# Editing a nanobody against a DUF86 domain-containing protein

How does a binder cover a surface that is charged in one place and greasy in the next? This site, on a DUF86 domain-containing protein from Bacteria candidate phyla, sets aspartates and an arginine beside aliphatic and aromatic side chains on helices and short loops. A binder has to bury the nonpolar groups without stranding polar ones away from water.

Target sequence: MRIDRDRLHLLHIRDAIAKIEEYVQDTTFDEFADQGRTYDAIMLQFIVIGEAINDLSSQFKEQHAAVPWHKPVGMRNQIAHGYFDVKPDIVWQTIQENVPELKKHIEGLV

Starting nanobody (VHH): QVQLVESGGGLVQAGGSLRLSCAASGYTSSIRAMGWYRQAPGKERELVAGILLAYGITYYADSVKGRFTISRDNAKNTVYLQMNSLKPEDTAVYYCAAMRYGSTPFSYWGQGTQVTVSS

Predicted structure:
Amino acid sequence: MRIDRDRLHLLHIRDAIAKIEEYVQDTTFDEFADQGRTYDAIMLQFIVIGEAINDLSSQFKEQHAAVPWHKPVGMRNQIAHGYFDVKPDIVWQTIQENVPELKKHIEGLV
Amino acid sequence: QVQLVESGGGLVQAGGSLRLSCAASGYTSSIRAMGWYRQAPGKERELVAGILLAYGITYYADSVKGRFTISRDNAKNTVYLQMNSLKPEDTAVYYCAAMRYGSTPFSYWGQGTQVTVSS
Repeated sequence: MRIDRDRLHLLHIRDAIAKIEEYVQDTTFDEFADQGRTYDAIMLQFIVIGEAINDLSSQFKEQHAAVPWHKPVGMRNQIAHGYFDVKPDIVWQTIQENVPELKKHIEGLV
Repeated sequence: QVQLVESGGGLVQAGGSLRLSCAASGYTSSIRAMGWYRQAPGKERELVAGILLAYGITYYADSVKGRFTISRDNAKNTVYLQMNSLKPEDTAVYYCAAMRYGSTPFSYWGQGTQVTVSS
């Protein structure tokens, strides 16, 4: 039975999303694109999210196939394969467009 | 101002190993990342490996994955490049580089150290 482990991973995803929202609320794109401390903190949270999703059971992800699991895992993979090559505008677009979508799904599951 | 001093280059046979070191001094609290570039004759400089000092997140060029390992000692402001299973194509001048917070590219450079891998 993996119910407790899957719930732990979901809570980690929710908390990482909340950190991204907190970090970006006081940040303009120009400040974000300078790749300072806020940028790196957000990049770490995308890694946390993708890894937590990879740790979810296959059964759980199959039961909740409407969640776009592949998008945050794809972002994590881009970061892991080329941290310094990831373009800030792509990360910013992910924050503005994909994170709210994921948040809505995650809040329905926790 | 940041100064970078490399060491550890040399001549080695194919299949051998070398360990490069780079010590940073000056305003080291502003350093976001350190890494190693290499430049072979007639080629452009390329990033081989990098590390984000605060979080230990690493990057490797595809050509060196599984053979090279970057590591850090934040107390000494030093990064290391362990190079294993060396190939003649790894022959280059290796440059330590550093990036500050609020800067887009690596902008501080060491003097470079020659690595020569003989067949």

Residues are numbered sequentially along each chain, not by an antibody convention. Every structure and every effect on binding described here is computed, not measured.

At the start, the binder's CDR1 uses R32 for a hydrogen bond to target Q35 and a salt bridge with D40, while A33 touches target F84. In CDR2, L52 meets target D40 and Y83, Y55 lies against D40, A41 and L44, I57 against I47 and Y83, and Y59 against H81, G82 and F84. In CDR3, Y101 rests on target G36 and R37.

Each variant is built on the reference, the best design so far, and compared with it. Edits always refer to the binder, and they carry forward only when the variant becomes the reference.

## R32Y/Y55H

Introduced into the binder, R32Y/Y55H gives a predicted affinity that is severely compromised. The variant has no reliable modelled pose. Tyrosine cannot reproduce R32's salt bridge with target D40, and histidine offers a smaller, more polar ring than Y55 to target A41 and L44. Either edit could be responsible.

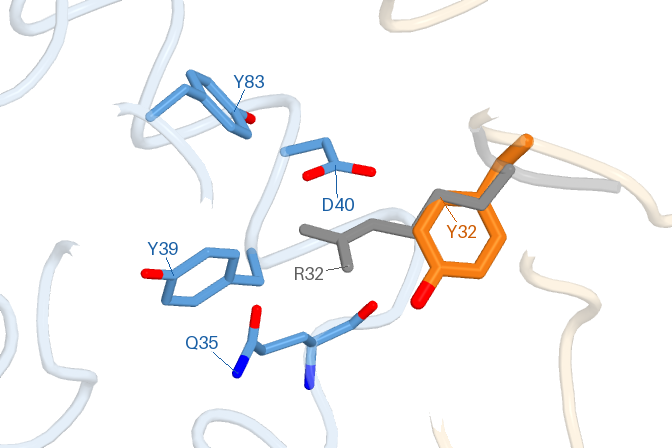
R32Y laid onto the reference pose near target Q35, Y39, D40 and Y83, with the old side chain gray, the new one orange and target residues blue. These views use one predicted model apiece and draw its polar contacts as dashes; the text counts only contacts that most of the models share.

## S107G

At first pass, S107G seems to hurt predicted binding. S107, in CDR3, has no stable contact with the target, yet the glycine variant cannot be placed with confidence. Glycine may loosen the loop, but the contacts do not explain the result.

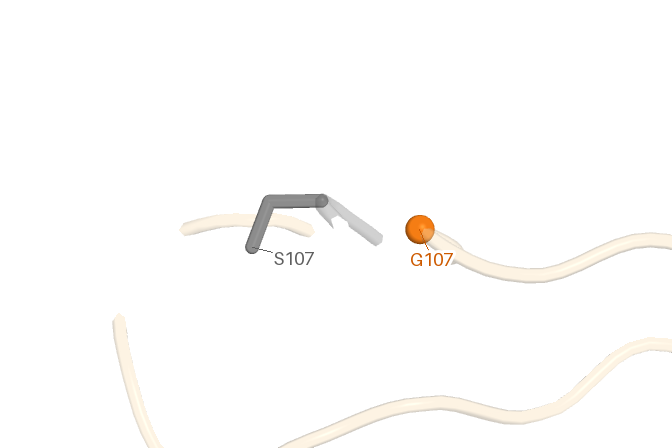
S107G, with no target residue close enough to draw.

## R32Q/S103K

Against this target, R32Q/S103K is predicted to be a far worse binder than the reference. Its position on the target is uncertain. Glutamine can hydrogen-bond but lacks the charge that pairs R32 with target D40. Lysine adds length and charge in CDR3, where S103 only grazes target D34. The two effects cannot be separated.

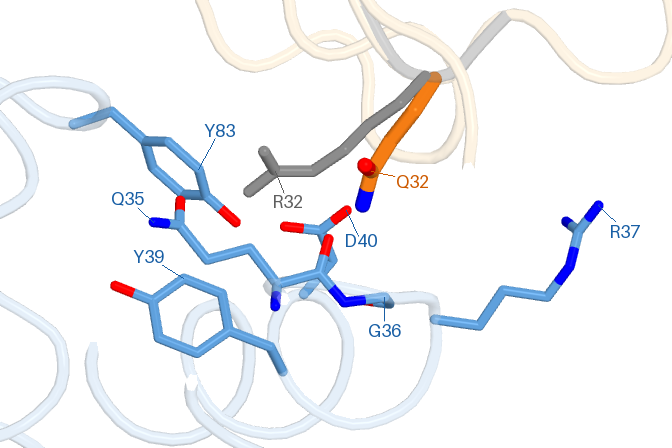
R32Q laid onto the reference pose near target Q35, G36, R37, Y39, D40 and Y83.

## Y101L

Predicted binding under Y101L is badly impaired, and no dependable pose emerges. Y101 lies against target G36 and R37. A flat ring suits both the exposed backbone of a glycine and the side chain of an arginine, and branched leucine probably cannot supply that face.

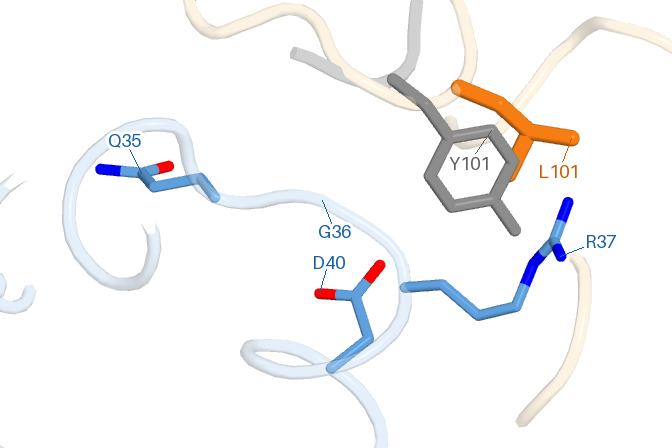
Y101L beside target Q35, G36, R37 and D40.

## G50Y/S107G

Together, G50Y/S107G give a computed affinity that is improved, and this variant becomes the reference. In CDR2, G50 only brushes target F84, whereas Y50 nestles against Y83 and F84 and hydrogen-bonds to the Y83 backbone. Binder R32 and L52 also gain contact with F84, and I57 with target L44, while Y59 loses F84.

Position 107 still makes no lasting contact. Since S107G alone is unfavorable, the likely source of the gain is the tyrosine, which appears to fill an empty space beside the target's aromatic pair.

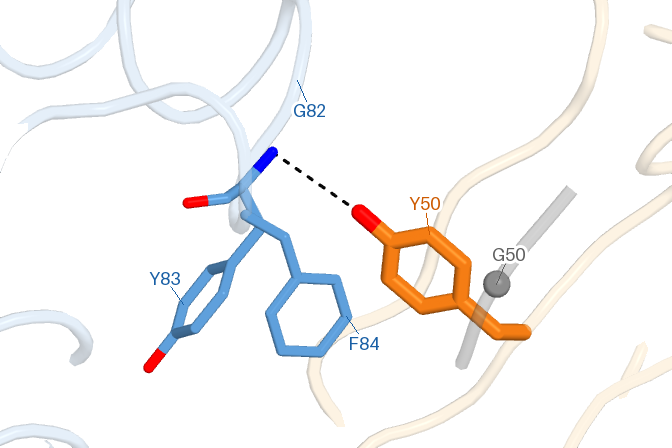
G50Y beside target G82, Y83 and F84.

## Y55D

Y55D seems to hurt predicted binding greatly, leaving no trustworthy pose. The Y55 ring covers target D40, A41 and L44. Aspartate removes that cover and would bring a negative charge close to D40, so both shape and electrostatics probably count against it.

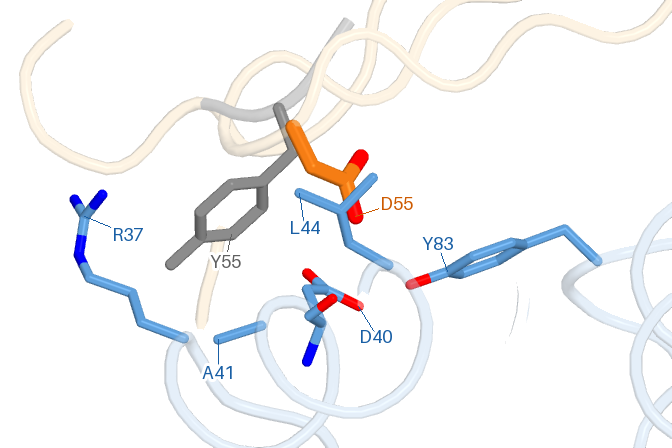
Y55D laid onto the reference pose near target R37, D40, A41, L44 and Y83.

## R100E

The R100E variant is predicted to be a better binder than the reference, and replaces it. Neither arginine nor glutamate at this CDR3 position holds a steady contact with the target. Nearby, binder G102 gains a backbone-to-backbone hydrogen bond with target Q35, while I57 loses target L44. The charge reversal may act indirectly, by changing how the loop sits.

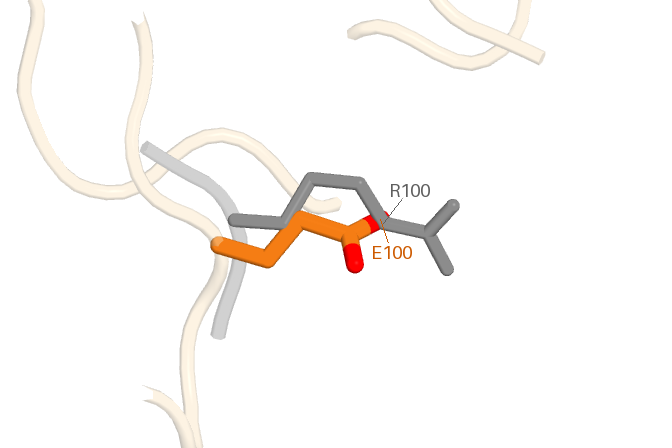
R100E, with no target residue close enough to draw.

## I57S

Modelled binding under I57S is strongly impaired. I57 sits against target I47 and Y83, but serine hardly reaches I47 and no longer meets Y83. Binder Y59 also loses target H81. A small polar side chain evidently leaves this hydrophobic patch poorly covered.

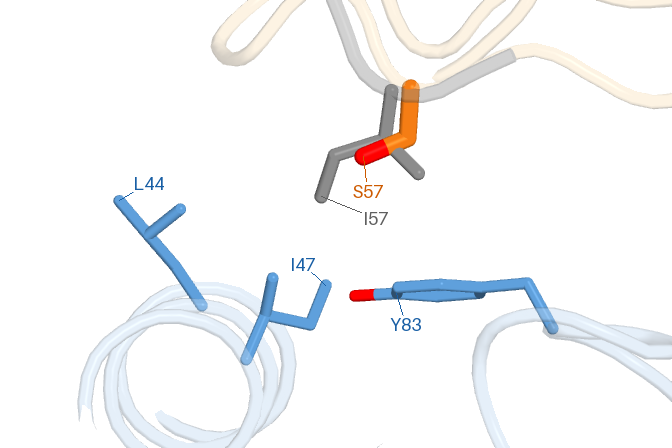
I57S beside target L44, I47 and Y83.

## Y59I/Y101N

With Y59I/Y101N, predicted affinity is heavily compromised, and the complex cannot be modelled with confidence. Two rings go at once: Y59 from target H81 and G82, and Y101 from target G36 and R37. Y101L suggests that the second loss could suffice, so this says little about position 59.

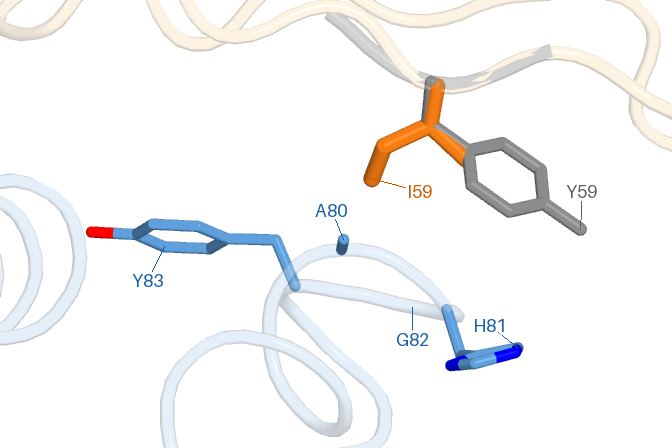
Y59I laid onto the reference pose near target A80, H81, G82 and Y83.

## Y55F

Y55F appears to do large harm to computed binding. Phenylalanine keeps the tyrosine's contacts with target D40, A41 and L44, and adds R37. Elsewhere, binder L52 gains target D40 and I57 gains L44, but A33 loses F84, Y59 loses H81, and the backbone hydrogen bond between binder S29 and target R37 disappears.

Only a hydroxyl has been removed, and it has no identified hydrogen bond to the target. It may help set the binder's orientation, though the local contacts do not account for so large a penalty.

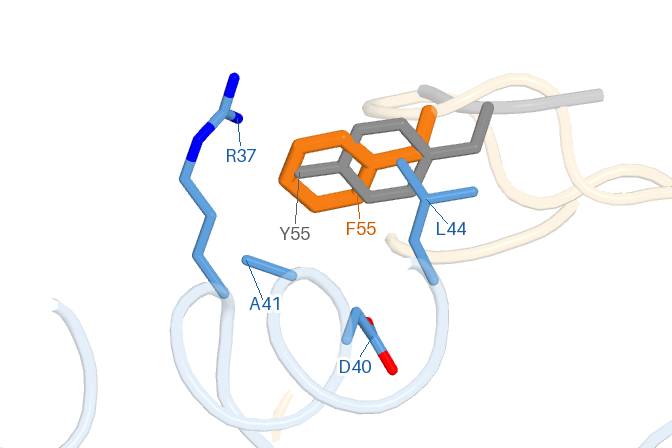
Y55F beside target R37, D40, A41 and L44.

## L52Q

For this target, L52Q is expected to be a worse binder than the reference. L52 touches both target Y83 and F84. Glutamine keeps Y83 and forms a hydrogen bond to D40, but gives up F84, and binder Y59 loses target G82. A new hydrogen bond must repay the cost of shedding water, and here it apparently fails to offset the lost nonpolar contact.

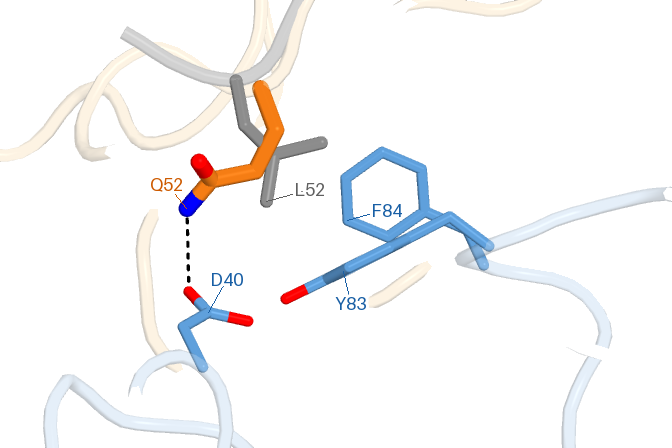
L52Q beside target D40, Y83 and F84.

## I57L/Y59V

Predicted binding under I57L/Y59V is impaired. Leucine preserves the contacts of I57 with target I47 and Y83. Valine keeps target G82 but, unlike Y59, does not reach H81, while binder Y50 gains a hydrogen bond to the target F84 backbone. The lost ring is a plausible cause, although the different branching at 57 may also matter.

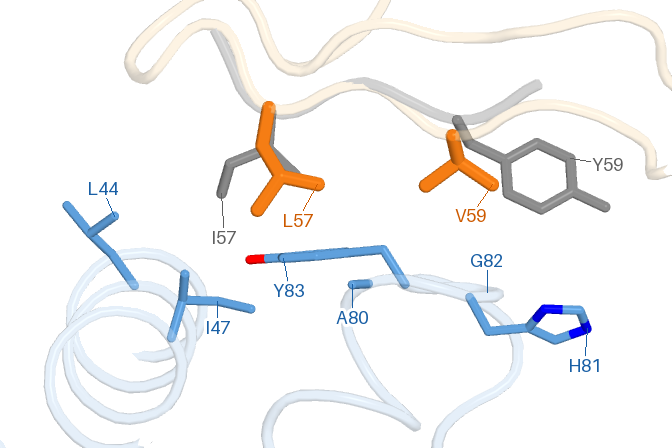
I57L/Y59V beside target L44, I47, A80, H81, G82 and Y83.

## G102N

Introduced into CDR3, G102N gives a predicted affinity that is improved, making this variant the reference. Asparagine retains glycine's backbone hydrogen bond with target Q35. It also settles against target D34 and hydrogen-bonds to both its side chain and its backbone, though binder R32 loses some close contact with Q35.

A short amide suits this polar edge. Unlike L52Q, the edit adds hydrogen bonds without sacrificing a hydrophobic side chain, which may explain the difference.

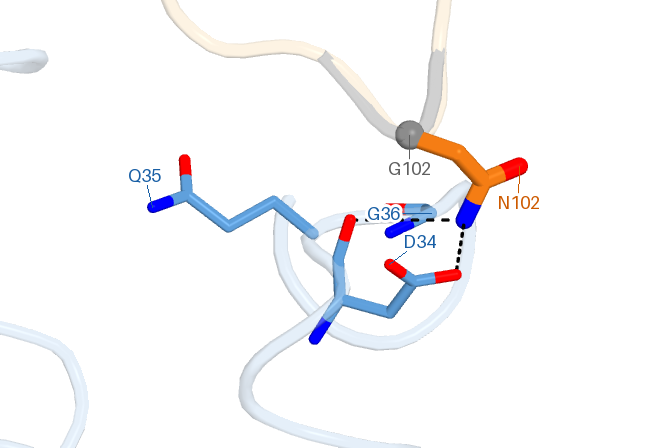
G102N beside target D34, Q35 and G36.

## A54S

At first pass, A54S seems to hurt modelled binding. Neither alanine nor serine at this CDR2 position engages the target consistently. An effect on the loop that carries L52 and Y55 is possible, but the contacts offer no explanation.

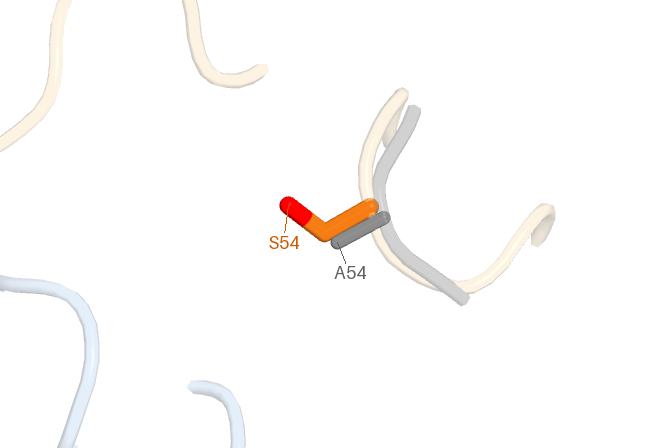
A54S, with no target residue close enough to draw.

## Y50I

The Y50I variant is predicted to bind the target far worse than the reference, and its pose is unresolved. Isoleucine is hydrophobic, but it has neither the ring that Y50 lays against target Y83 and F84 nor a hydroxyl to offer the Y83 backbone. Nonpolar bulk alone seems insufficient here.

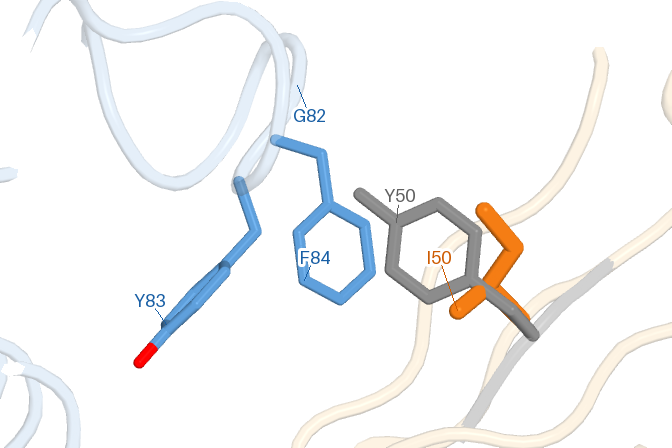
Y50I laid onto the reference pose near target G82, Y83 and F84.

## Y55W

Computed binding under Y55W is sharply impaired. Tryptophan keeps target L44 but loses the tyrosine's contacts with D40 and A41, perhaps because the larger ring cannot lie the same way along the helix. Taken with Y55D and Y55F, this suggests that the position needs tyrosine's particular combination of shape and polarity.

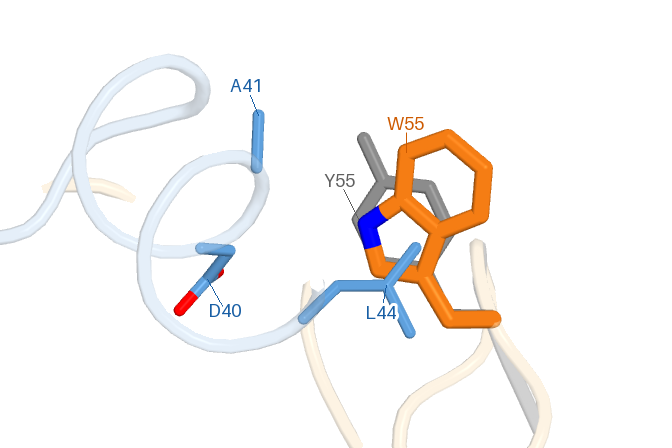
Y55W beside target D40, A41 and L44.

## Y101D

With Y101D, predicted affinity is severely compromised, and no convincing pose is found. Aspartate could in principle pair with target R37, but it gives up the broad contact of Y101 with G36 and R37, and target D40 is close by. As with leucine, the missing ring is the simplest explanation.

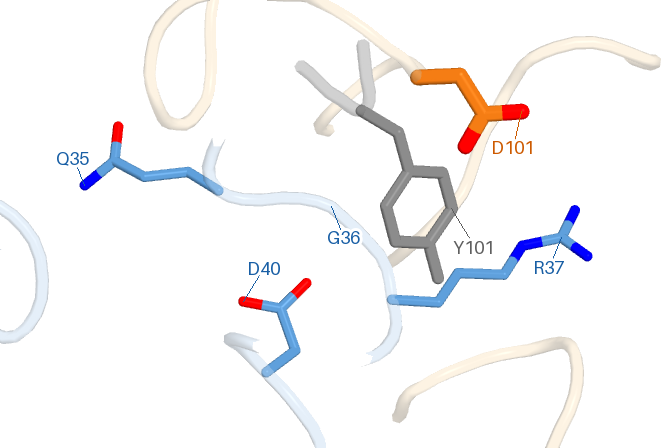
Y101D beside target Q35, G36, R37 and D40.

## Y50G

Y50G seems to hurt predicted binding greatly. Returning to glycine removes the contact and hydrogen bond with target Y83 and leaves only a faint touch on F84. Binder R32, L52 and M99 all lose F84 too. New contacts of R32 with target Q35, L52 with D40 and Y59 with F84 do not compensate.

Because G107 stays in place, this reversal isolates the value of Y50, which appears to organize its neighbors around the target's F84.

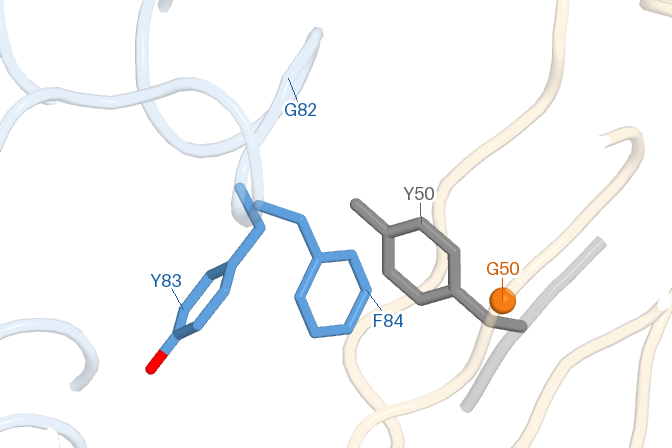
Y50G beside target G82, Y83 and F84.

## A33K

Against the target, A33K is expected to be a much worse binder than the reference. The prediction gives it no settled position. A33 sits directly against target F84, where a long, charged lysine would probably crowd the ring and be hard to keep hydrated.

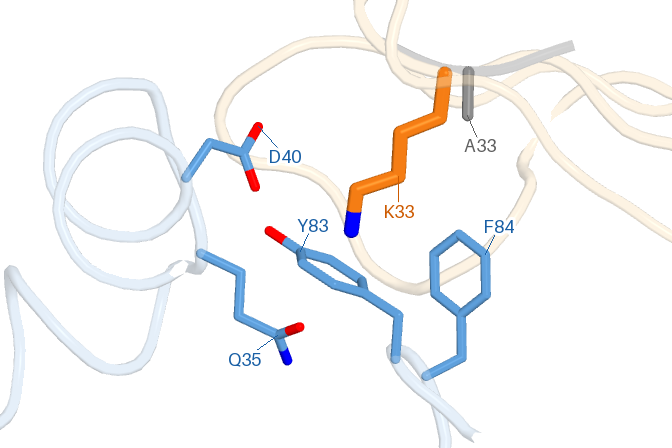
A33K beside target Q35, D40, Y83 and F84.

## The final design

The best design overall carries G50Y/R100E/G102N/S107G. It is predicted to bind far better than the starting nanobody, and its interface is modelled with confidence.

Final sequence: QVQLVESGGGLVQAGGSLRLSCAASGYTSSIRAMGWYRQAPGKERELVAYILLAYGITYYADSVKGRFTISRDNAKNTVYLQMNSLKPEDTAVYYCAAMEYNSTPFGYWGQGTQVTVSS

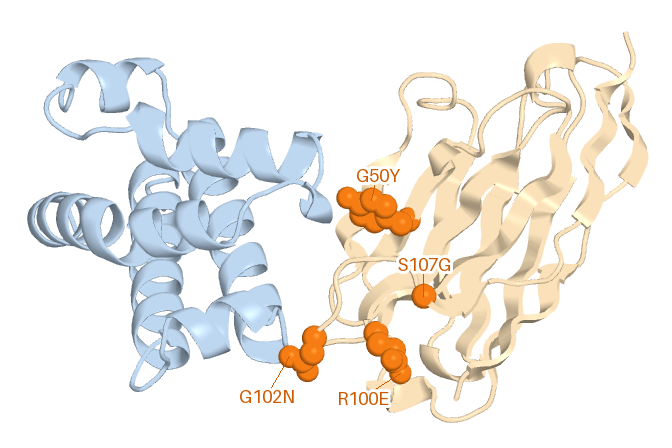
The whole final complex, with the target pale blue, the binder pale orange and side chains that differ from the start as orange spheres.

## What this target wants from a binder

The predictions favor a snug, largely nonpolar enclosure for target Y83 and F84. Binder Y50 supplies a ring and a hydrogen bond to the target backbone, supported by a small A33, a hydrophobic L52 and M99. Beside them, position 57 needs hydrophobic bulk for target I47 and Y83. Tyrosine is preferred at 55, over target D40, A41 and L44, and at 101, against G36 and R37.

At the polar edge, the predictions favor N102 for hydrogen bonding to target D34 and Q35. R32, paired with target D40, and Y59, against H81 and G82, look worth keeping, though neither is edited alone. Glutamate is preferred to arginine at 100 without a steady contact, while G107 is carried along with no demonstrated benefit.

The edits to avoid, on these predictions, are those that put charge or polarity in place of nonpolar contacts, or replace the interface tyrosines, even with another aromatic at 55. Loop positions that do not touch the target, such as 54, cannot be assumed free to change. Added side chains fare best where a glycine leaves room beside a matching partner: a tyrosine for the target's aromatic pair, and an amide for its aspartate.